Editing a minibinder against a Nitrosomonas rhamnosyltransferase

Target, a rhamnosyltransferase from Nitrosomonas (possibly one domain of it): MHEISASVFINSRREEKPKVRYSKPGHLSPTYARPICLFCSFDEKSVIRKNVYYYLSELKLAGFDIIFISSSEMILDTELKEFSKLYIRIIIRENRGYDFYGWKVGLQEYPQYHLHRALLLANDSVLGPFQY

Starting binder, 85 residues: MKFPKVVIIYFIGFFLLDGGDSSEEPLEFVLEIKSDDDLDKMLDEADEVQKEVKEKIENGEFEDITKKTIKKFKKIFKKYSKKLN

Structure prediction before any mutation:
Amino acid sequence: MHEISASVFINSRREEKPKVRYSKPGHLSPTYARPICLFCSFDEKSVIRKNVYYYLSELKLAGFDIIFISSSEMILDTELKEFSKLYIRIIIRENRGYDFYGWKVGLQEYPQYHLHRALLLANDSVLGPFQY
Amino acid sequence: MKFPKVVIIYFIGFFLLDGGDSSEEPLEFVLEIKSDDDLDKMLDEADEVQKEVKEKIENGEFEDITKKTIKKFKKIFKKYSKKLN
């Protein structure tokens, strides 16, 4: 009976600005026999720090496919040239909420997580980025 | 075929201002989540805890914040999972 109400809400959400600012594949293709890692990160200056490179490199070596989820405002393509060799997708999200919110966004944007062997939710800080 | 999924939550740099020594050992939770809906609800509740902790830190409330925060996460994770290590 009220399928129209549910449809209207769904359409309204699709017409609103998404929680995702943009989403782009990396250089790696998914391999569903592998576990999937959703990695949340933030940098106030929108750069990829050396320790984040290290974390993703170690995760890749451990056999994870990686979704890199960033609440940084804008990471330049020049920053991503080598970094995108480590993940299957990058998601730049609105800087709203913290890592748990970022993981929600990642699950919504990558529904194929169901196909992977296991799910890892990781970050470089539980409290998220500090701001002054 | 929907089986319970093993979810690992891994905090690499779980360090709070209360002087906890968590920087040498990552905080890890291994969960068997009942459903995708439960996973979504779990993340919502955990996000609220994270907001609350951030506000306490901003207000200078550091007393035992690491222990209290871990306890709140464990309570939430137990609520939505079949198993918690």
């Amino acid at each position: 009976m009220h399928e129209i109400s549910a449809s209207v809400f769904i359409n309204s959400r699709r017409e609103e600005k998404p929680k995702v600012r943009y989403s782009k594949p990396g250089h790696l293709s998914p391999t569903y026999a592998r576990p999937i890692c959703l990695f949340c990160s933030f940098d106030e200056k929108s750069v990829i720090r050396k320790n984040v490179y290290y974390y993703l490199s170690e995760l890749k070596l451990a056999g994870f496919d990686i979704i890199f989820i960033s609440s940084s405002e804008m990471i330049l393509d020049t920053e991503l040239k080598e970094f995108s060799k480590l993940y299957i997708r990058i998601i730049i999200r609105e800087n709203r909420g913290y890592d748990f919110y970022g993981w929600k966004v990642g699950l919504q944007e990558y529904p194929q997580y169901h196909l992977h062997r296991a799910l890892l939710l990781a970050n470089d800080s539980v409290l998220g980025p500090f701001q002054y | 075929m929907k089986f319970p999924k093993v979810v690992i939550i891994y905090f690499i740099g779980f360090f709070l201002l209360d002087g906890g020594d968590s920087s040498e050992e990552p905080l890890e939770f291994v969960l068997e989540i009942k459903s995708d809906d439960d996973l979504d609800k779990m993340l919502d509740e955990a996000d609220e805890v994270q907001k609350e902790v951030k506000e306490k830190i901003e207000n200078g409330e550091f007393e035992d914040i690491t222990k209290k925060t871990i306890k709140k996460f464990k309570k939430i994770f137990k609520k939505y999972s079949k198993k918690l290590n």

The target site combines a helical face (F100, W103, K104, L107, Y113, H114), a strand running from A118 to N123, and loops bearing Y98, V126 and L127. The starting binder pairs its first strand with the target's and lays its first helix along the helical face. All structures and binding outcomes here are computer predictions, not measurements. Edits always name binder residues, and each mutant is built on and compared with the current lead, the best design so far.

1. Q: Does A46K + K54H weaken or strengthen the binder's grip? A: It greatly weakens the predicted grip, and the starting design remains the current lead. Binder A46 originally rests against target F100, and K54 against target Y98. A long, charged lysine may fit poorly beside F100, but the mutant cannot be placed reliably on the target, so there are no new contacts to test that idea.

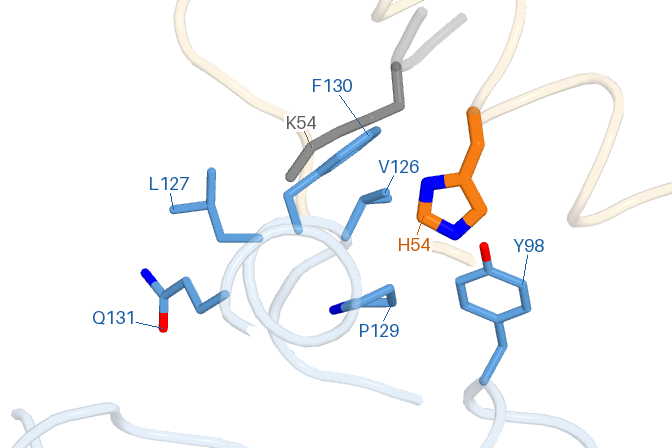
K54H near target Y98, V126 and L127, with the old side chain gray, the new one orange and target residues blue. These views use one predicted model apiece and draw its polar contacts as dashes; the discussion ignores those that don't recur across predictions.

2. Q: Suppose we swap in F14M + F77N. Is that an upgrade? A: No, it is a large predicted downgrade, and both edits are dropped. In the current lead, F14 touches target V126, while F77 reaches from the second helix to target F100. Polar asparagine is plausibly a poor replacement for a ring at a greasy contact, though with no trustworthy model of this complex, the cause stays open.

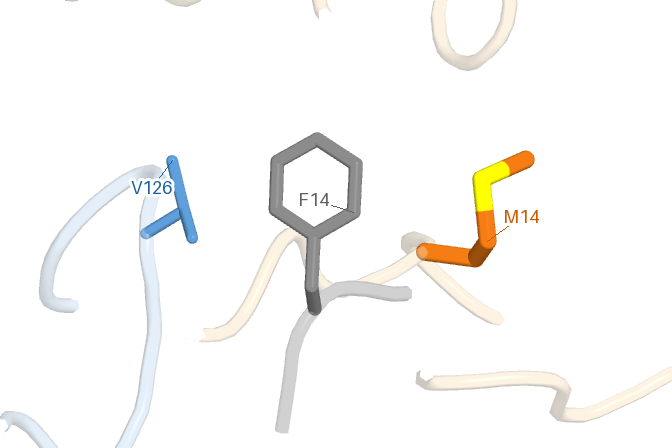
F14M beside target V126, with the mutant laid onto the earlier design's pose.

3. Q: Does D44S reduce how well the binder holds on? A: No, the modelled hold is about the same, and D44 stays. The aspartate's salt bridge to target K104 becomes a hydrogen bond from serine, while binder D36 loses touch with target H114. A neutral polar partner seems to serve this lysine about as well as a charged one.

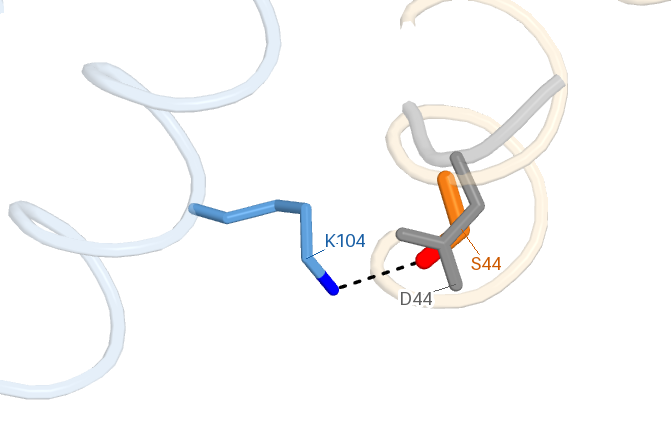
D44S beside target K104.

4. Q: Does I9M + D36Y give the target a stronger partner than the current lead? A: No, an equivalent one is predicted, so neither edit is kept. On the binder strand, methionine retains isoleucine's contact with target L121 but not with W103. Y36 lies against target Y113 and H114, where aspartate makes hydrogen bonds. Elsewhere the binder picks up target P129, and its F77 leaves target F100, so gains and losses may cancel.

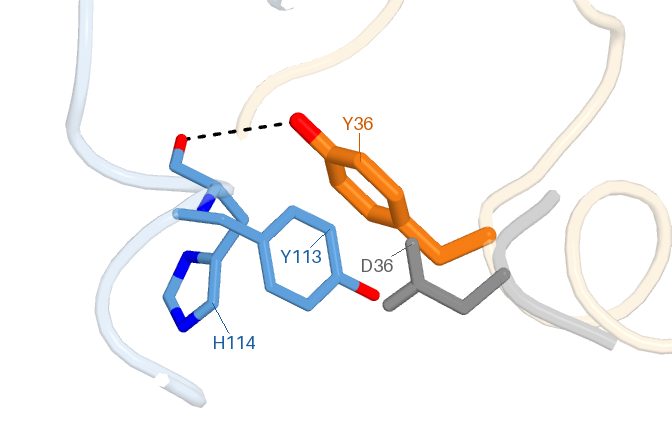
D36Y beside target Y113 and H114.

5. Q: Should we worry about what Y10I + Q50E does to binding? A: No, binding is expected to improve, and this mutant becomes the current lead. I10 keeps the backbone hydrogen bond to target L121, adds one to N123 and nestles against L120. E50 gives up glutamine's contacts with target V126 and L127, and hydrogen-bonds to the backbone of F100 as well as D99.

Isoleucine generally favors strands, and a carboxylate suits the exposed backbone amides at the start of a helix, perhaps enough to offset the nearby negative charge of target D99. Either edit could account for the gain.

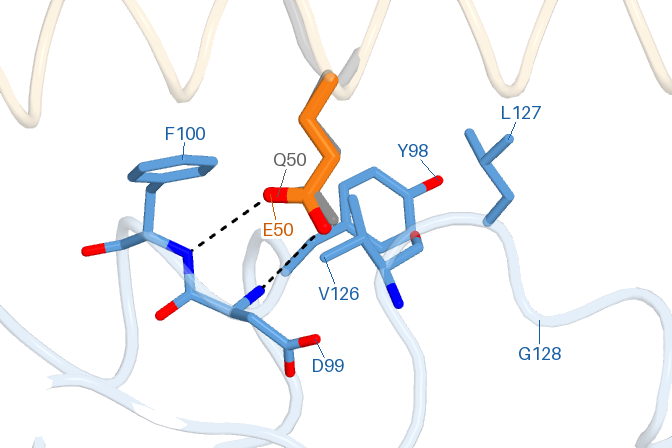
Q50E among target Y98, D99, F100, V126 and L127.

6. Q: What is the expected binding outcome of D40F? A: Probably improved binding, so F40 joins the current lead. Aspartate's salt bridge to target K104 gives way to a ring lying across K104, L107 and Q108. Binder K5 and V7 also gain backbone hydrogen bonds to target L119. This lone edit earns the credit, likely because the ring covers the leucine and the hydrocarbon stems of lysine and glutamine, which can be worth more than an exposed charge pair.

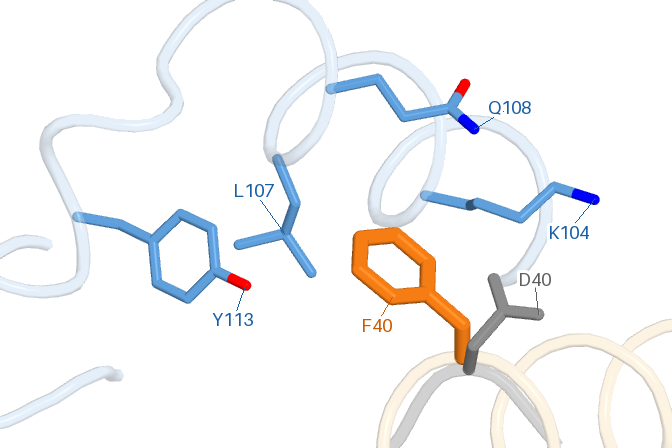
D40F among target K104, L107, Q108 and Y113.

7. Q: Does L39Q + A46L loosen or tighten the grip? A: It loosens the computed grip greatly and is discarded. Binder position 39 trades a nonpolar contact with target L107 for a hydrogen bond to Y113. L46 still meets target F100, but the binder settles differently and its strand contacts rearrange. Leucine may be too bulky for alanine's place, although its effect cannot be separated from that of Q39.

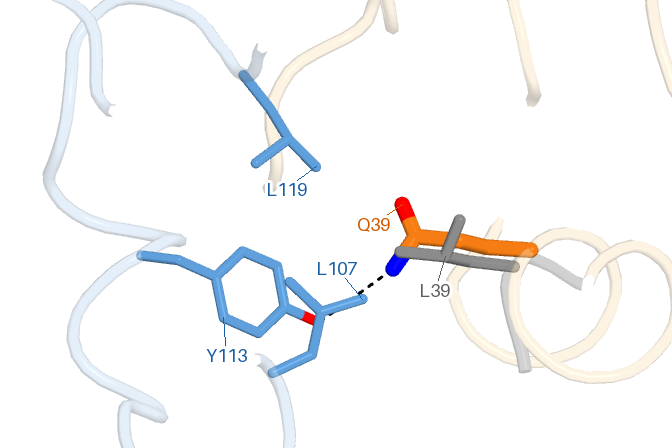
L39Q near target L107, Y113 and L119.

8. Q: Suppose F15L + F73E goes in. Is that an upgrade? A: No, it is a predicted downgrade, and the current lead stands. F15 touches target F130, whereas L15 finds no lasting partner. E73 remains against target F100, as F73 is in the current lead, and the binder moves on the target. A charge pressed against a nonpolar ring is a plausible cost, but the loop edit could contribute too.

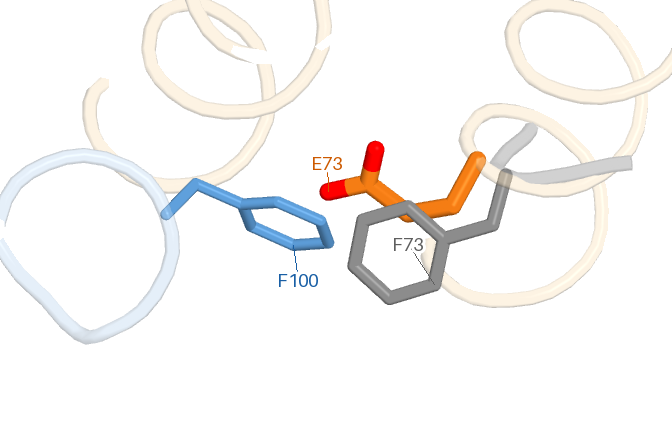
F73E beside target F100.

9. Q: Does A46S + K54M reduce the binder's hold? A: No, the predicted hold is essentially unaffected, and the pair is not adopted. Serine, nearly as small as alanine, keeps the contact with target F100. Methionine lies along target Y98 and L127 as lysine does, but lacks its hydrogen bond to the L127 backbone. That bond appears dispensable here, and the contrast with mutants 1 and 7 suggests that size matters at binder position 46.

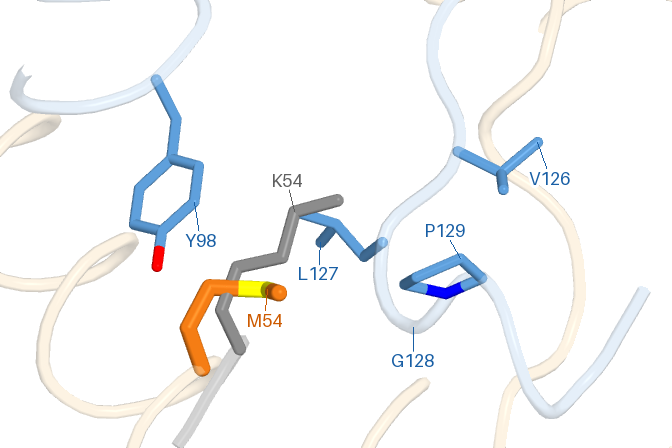
K54M near target Y98, V126 and L127.

10. Q: Does K5Y + I10L make a stronger partner for the target? A: No, the modelled partner is equivalent, and the current lead is retained. Binder position 5 exchanges its backbone bond to target L119 for contact with A118 and L119 and a hydrogen bond to the Y113 backbone. Position 10 goes from touching target W103 and N123 to backbone pairing with L121 and N123. The binder shifts, apparently into a comparable strand alignment.

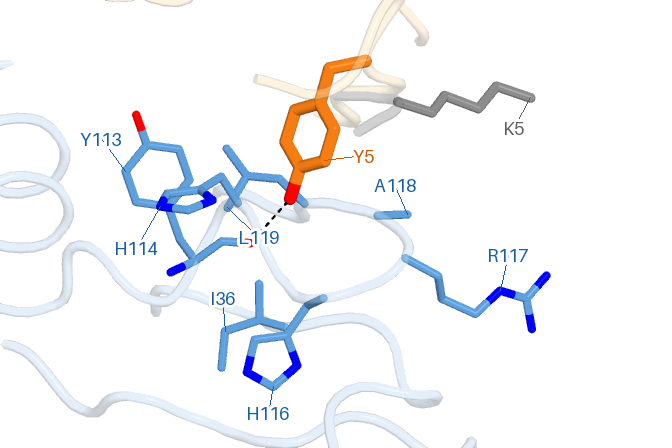
K5Y near target Y113, A118 and L119.

11. Q: Is K5E + L39V any cause for concern? A: Yes, binding is predicted to worsen, so the edits are left behind. E5 loses the backbone pairing with target L119 and only grazes R117. The shorter V39 scarcely reaches target L107, on which leucine rests. Binder V6 and V7 lose strand contacts too, though I8 gains a backbone bond. A frayed strand, thinner helix packing or both may be responsible.

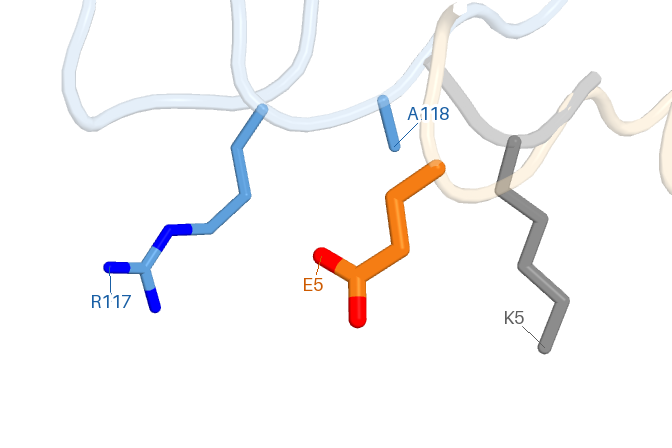
K5E beside target R117 and A118.

12. Q: What binding outcome is expected from F11P + E50I? A: Probably unchanged binding, and neither edit carries forward. Proline gives up F11's contact with target Y55 and its backbone hydrogen bond to N123, sitting against N123 and S125 instead. I50 still touches target Y98 and F100, shedding both glutamate's hydrogen bonds and its like-charge encounter with D99. Those effects may offset each other, helped by a new bond from binder D47 to the backbone of target Y98.

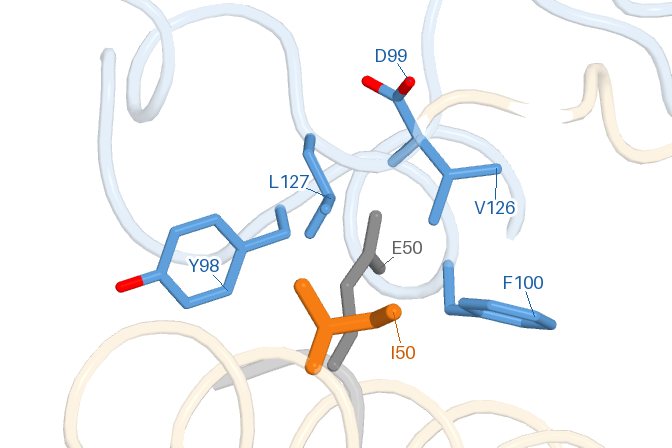
E50I among target Y98, D99 and F100.

13. Q: Does F14P + L39E weaken or strengthen the grip? A: Neither, as predicted, so the current lead stays. P14 only brushes the target loop where phenylalanine covers L127 and F130. E39 leaves target L107 to hydrogen-bond with Y113. As the binder repositions, its L43 takes up target W103 and L107, possibly compensating. Tolerance of a polar residue at 39 casts more suspicion on A46L in mutant 7.

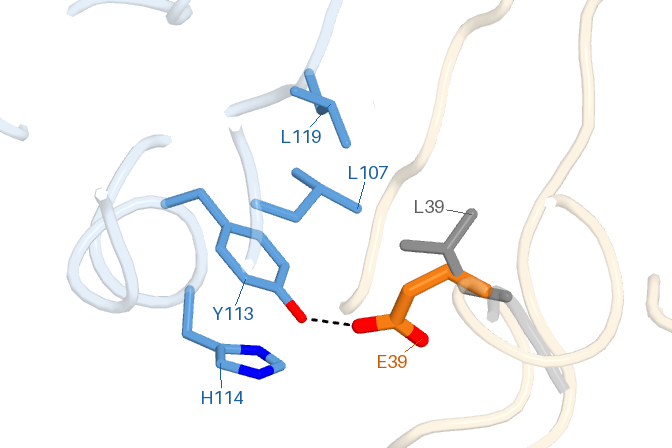
L39E near target L107, Y113 and H114.

14. Q: Suppose we substitute K54R + F77L. Is that an upgrade? A: No, the prediction is a downgrade, and the pair is rejected. Arginine keeps target Y98 but loses L127, while L77 no longer reliably reaches target F100. Binder L43 also comes off F100. Poorer coverage of that ring is a reasonable explanation, consistent with mutant 2, although neither mutant tests position 77 alone.

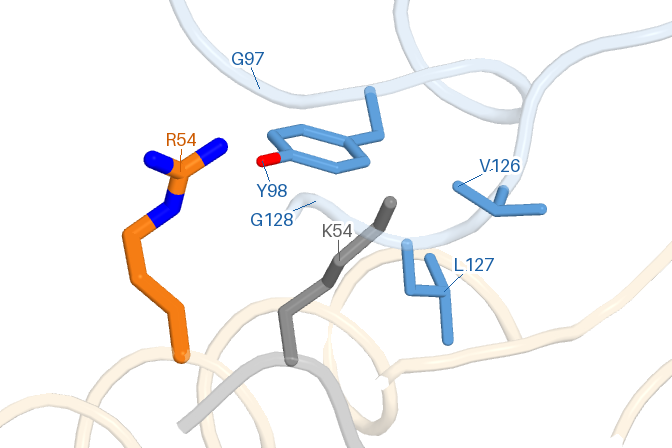
K54R near target Y98, V126 and L127.

15. Q: Does K5R + F15G lessen the hold on the target? A: No, the computed hold is much the same, and the current lead continues. The binder moves, with R5 leaning on target H114 and V6 taking over the backbone bond to target L119. Glycine loses F15's contact with target F130. Since that ring seems expendable, F73E becomes the likelier source of the loss in mutant 8.

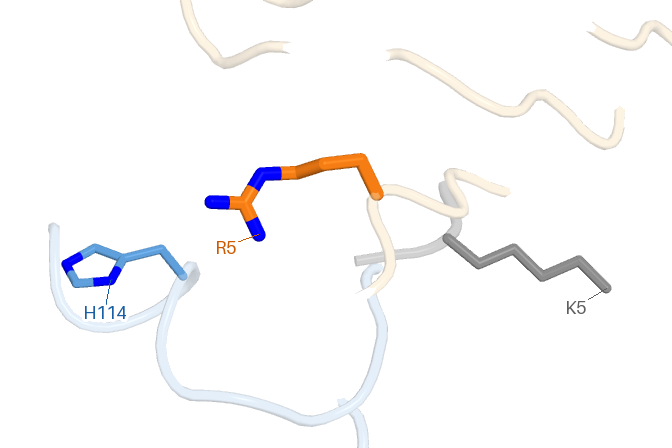
K5R beside target H114, with the old binder laid onto the new pose.

16. Q: Does D36A + K54M give the target a stronger partner than the current lead? A: Yes, a stronger one is predicted, and it becomes the current lead. Alanine abandons aspartate's hydrogen bonds to target Y113 and H114, just skimming Y113. Methionine keeps target Y98 but lets go of L127, and binder I10 gains target F100.

These changes are mostly losses and do not readily explain the improvement. K54M also appears in the neutral mutant 9, but alongside A46S, so neither edit here can claim the credit alone.

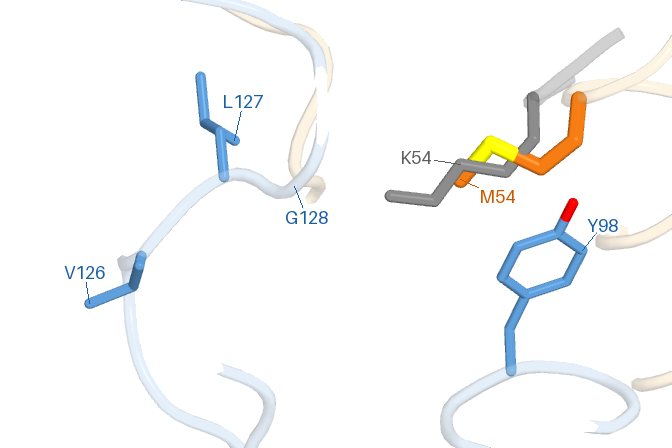
K54M with target Y98, V126, L127 and G128.

17. Q: Should we worry about the effect of K5L + E28K? A: No, it seems to leave modelled binding alone, and it is not kept. L5 lies against target Y113, A118 and L119, while the backbone bond to L119 again passes to binder V6 as the pose adjusts. Position 28, on the binder's second strand, makes no consistent target contact with either charge, which may be why the reversal is tolerated.

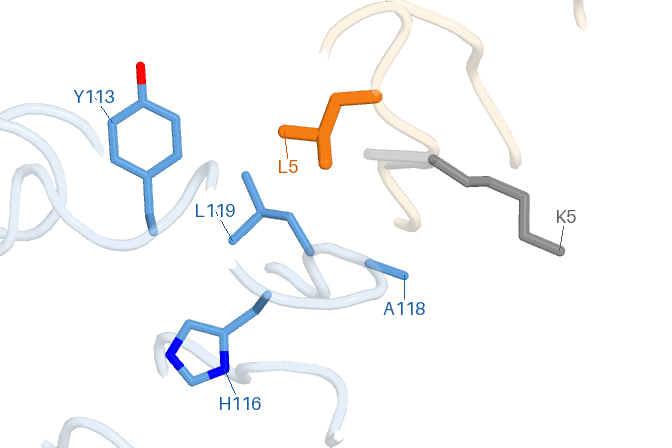
K5L near target Y113, A118 and L119.

18. Q: What is the expected outcome of I9V + M54G? A: Probably unchanged binding, leaving the current lead in place. Valine, branched like isoleucine, preserves the contact with target L120 and the backbone bond to L121, and adds one to N123. G54 hardly reaches target Y98 or F130, suggesting that methionine's contact with Y98 is not essential.

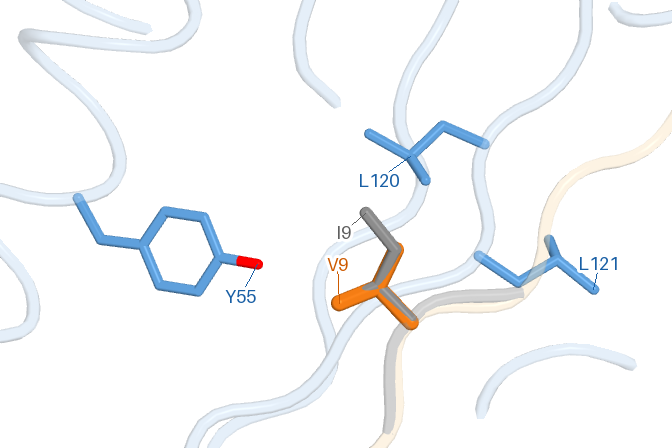
I9V near target Y55, L120 and L121.

19. Q: Does L17V weaken or strengthen the grip? A: Neither, the predicted grip is essentially unchanged, and L17 stays. Leucine in this binder loop rests on target F130, whereas valine makes only glancing contact with Y132. The F130 contact from this position apparently contributes little.

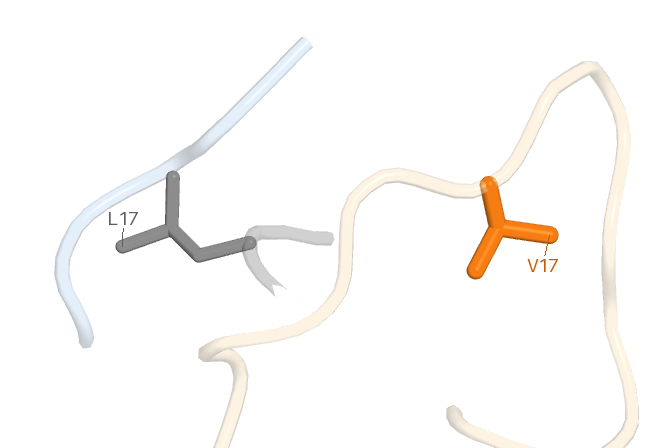
L17V with the old binder laid onto the new pose and no target residue close enough to draw.

The best design is mutant 16, which carries Y10I + D36A + D40F + Q50E + K54M. It is predicted to bind far better than the start, and its interface is modelled with confidence.

Final binder: MKFPKVVIIIFIGFFLLDGGDSSEEPLEFVLEIKSADDLFKMLDEADEVEKEVMEKIENGEFEDITKKTIKKFKKIFKKYSKKLN

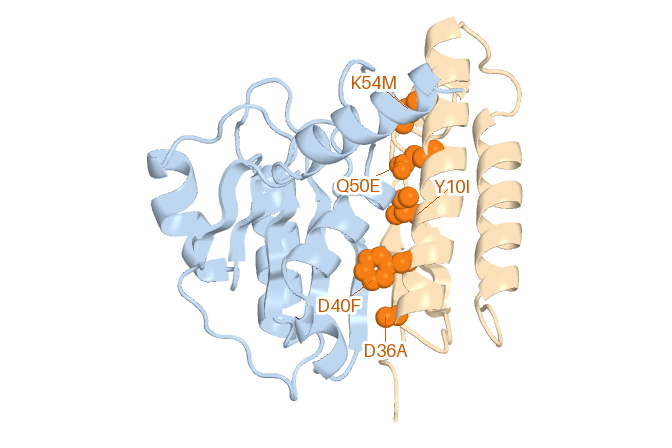
The final complex, with the target pale blue, the binder pale orange and side chains that differ from the start as orange spheres.

The predictions favor a binder strand that pairs with the backbone of target L119 and L121, with branched nonpolar residues at binder positions 6 to 10 covering that strand and nearby target F100 and W103. On the first helix, they favor phenylalanine at 40, spread over target K104, L107 and Q108, the only gain traced to a single edit. They also favor enclosing target F100 with binder L43, a small residue at 46, and the rings of F73 and F77. Binder I10 with E50, and A36 with M54, are supported as pairs.

There appears to be latitude at binder positions 17, 28 and 44, and some paired edits at 5, 14, 15, 50 and 54 are tolerated. The predictions argue against bulk at 46, a negative charge at 73, removing the ring at 77, and combining E5 with V39, though each of those warnings rests on mutants with two edits.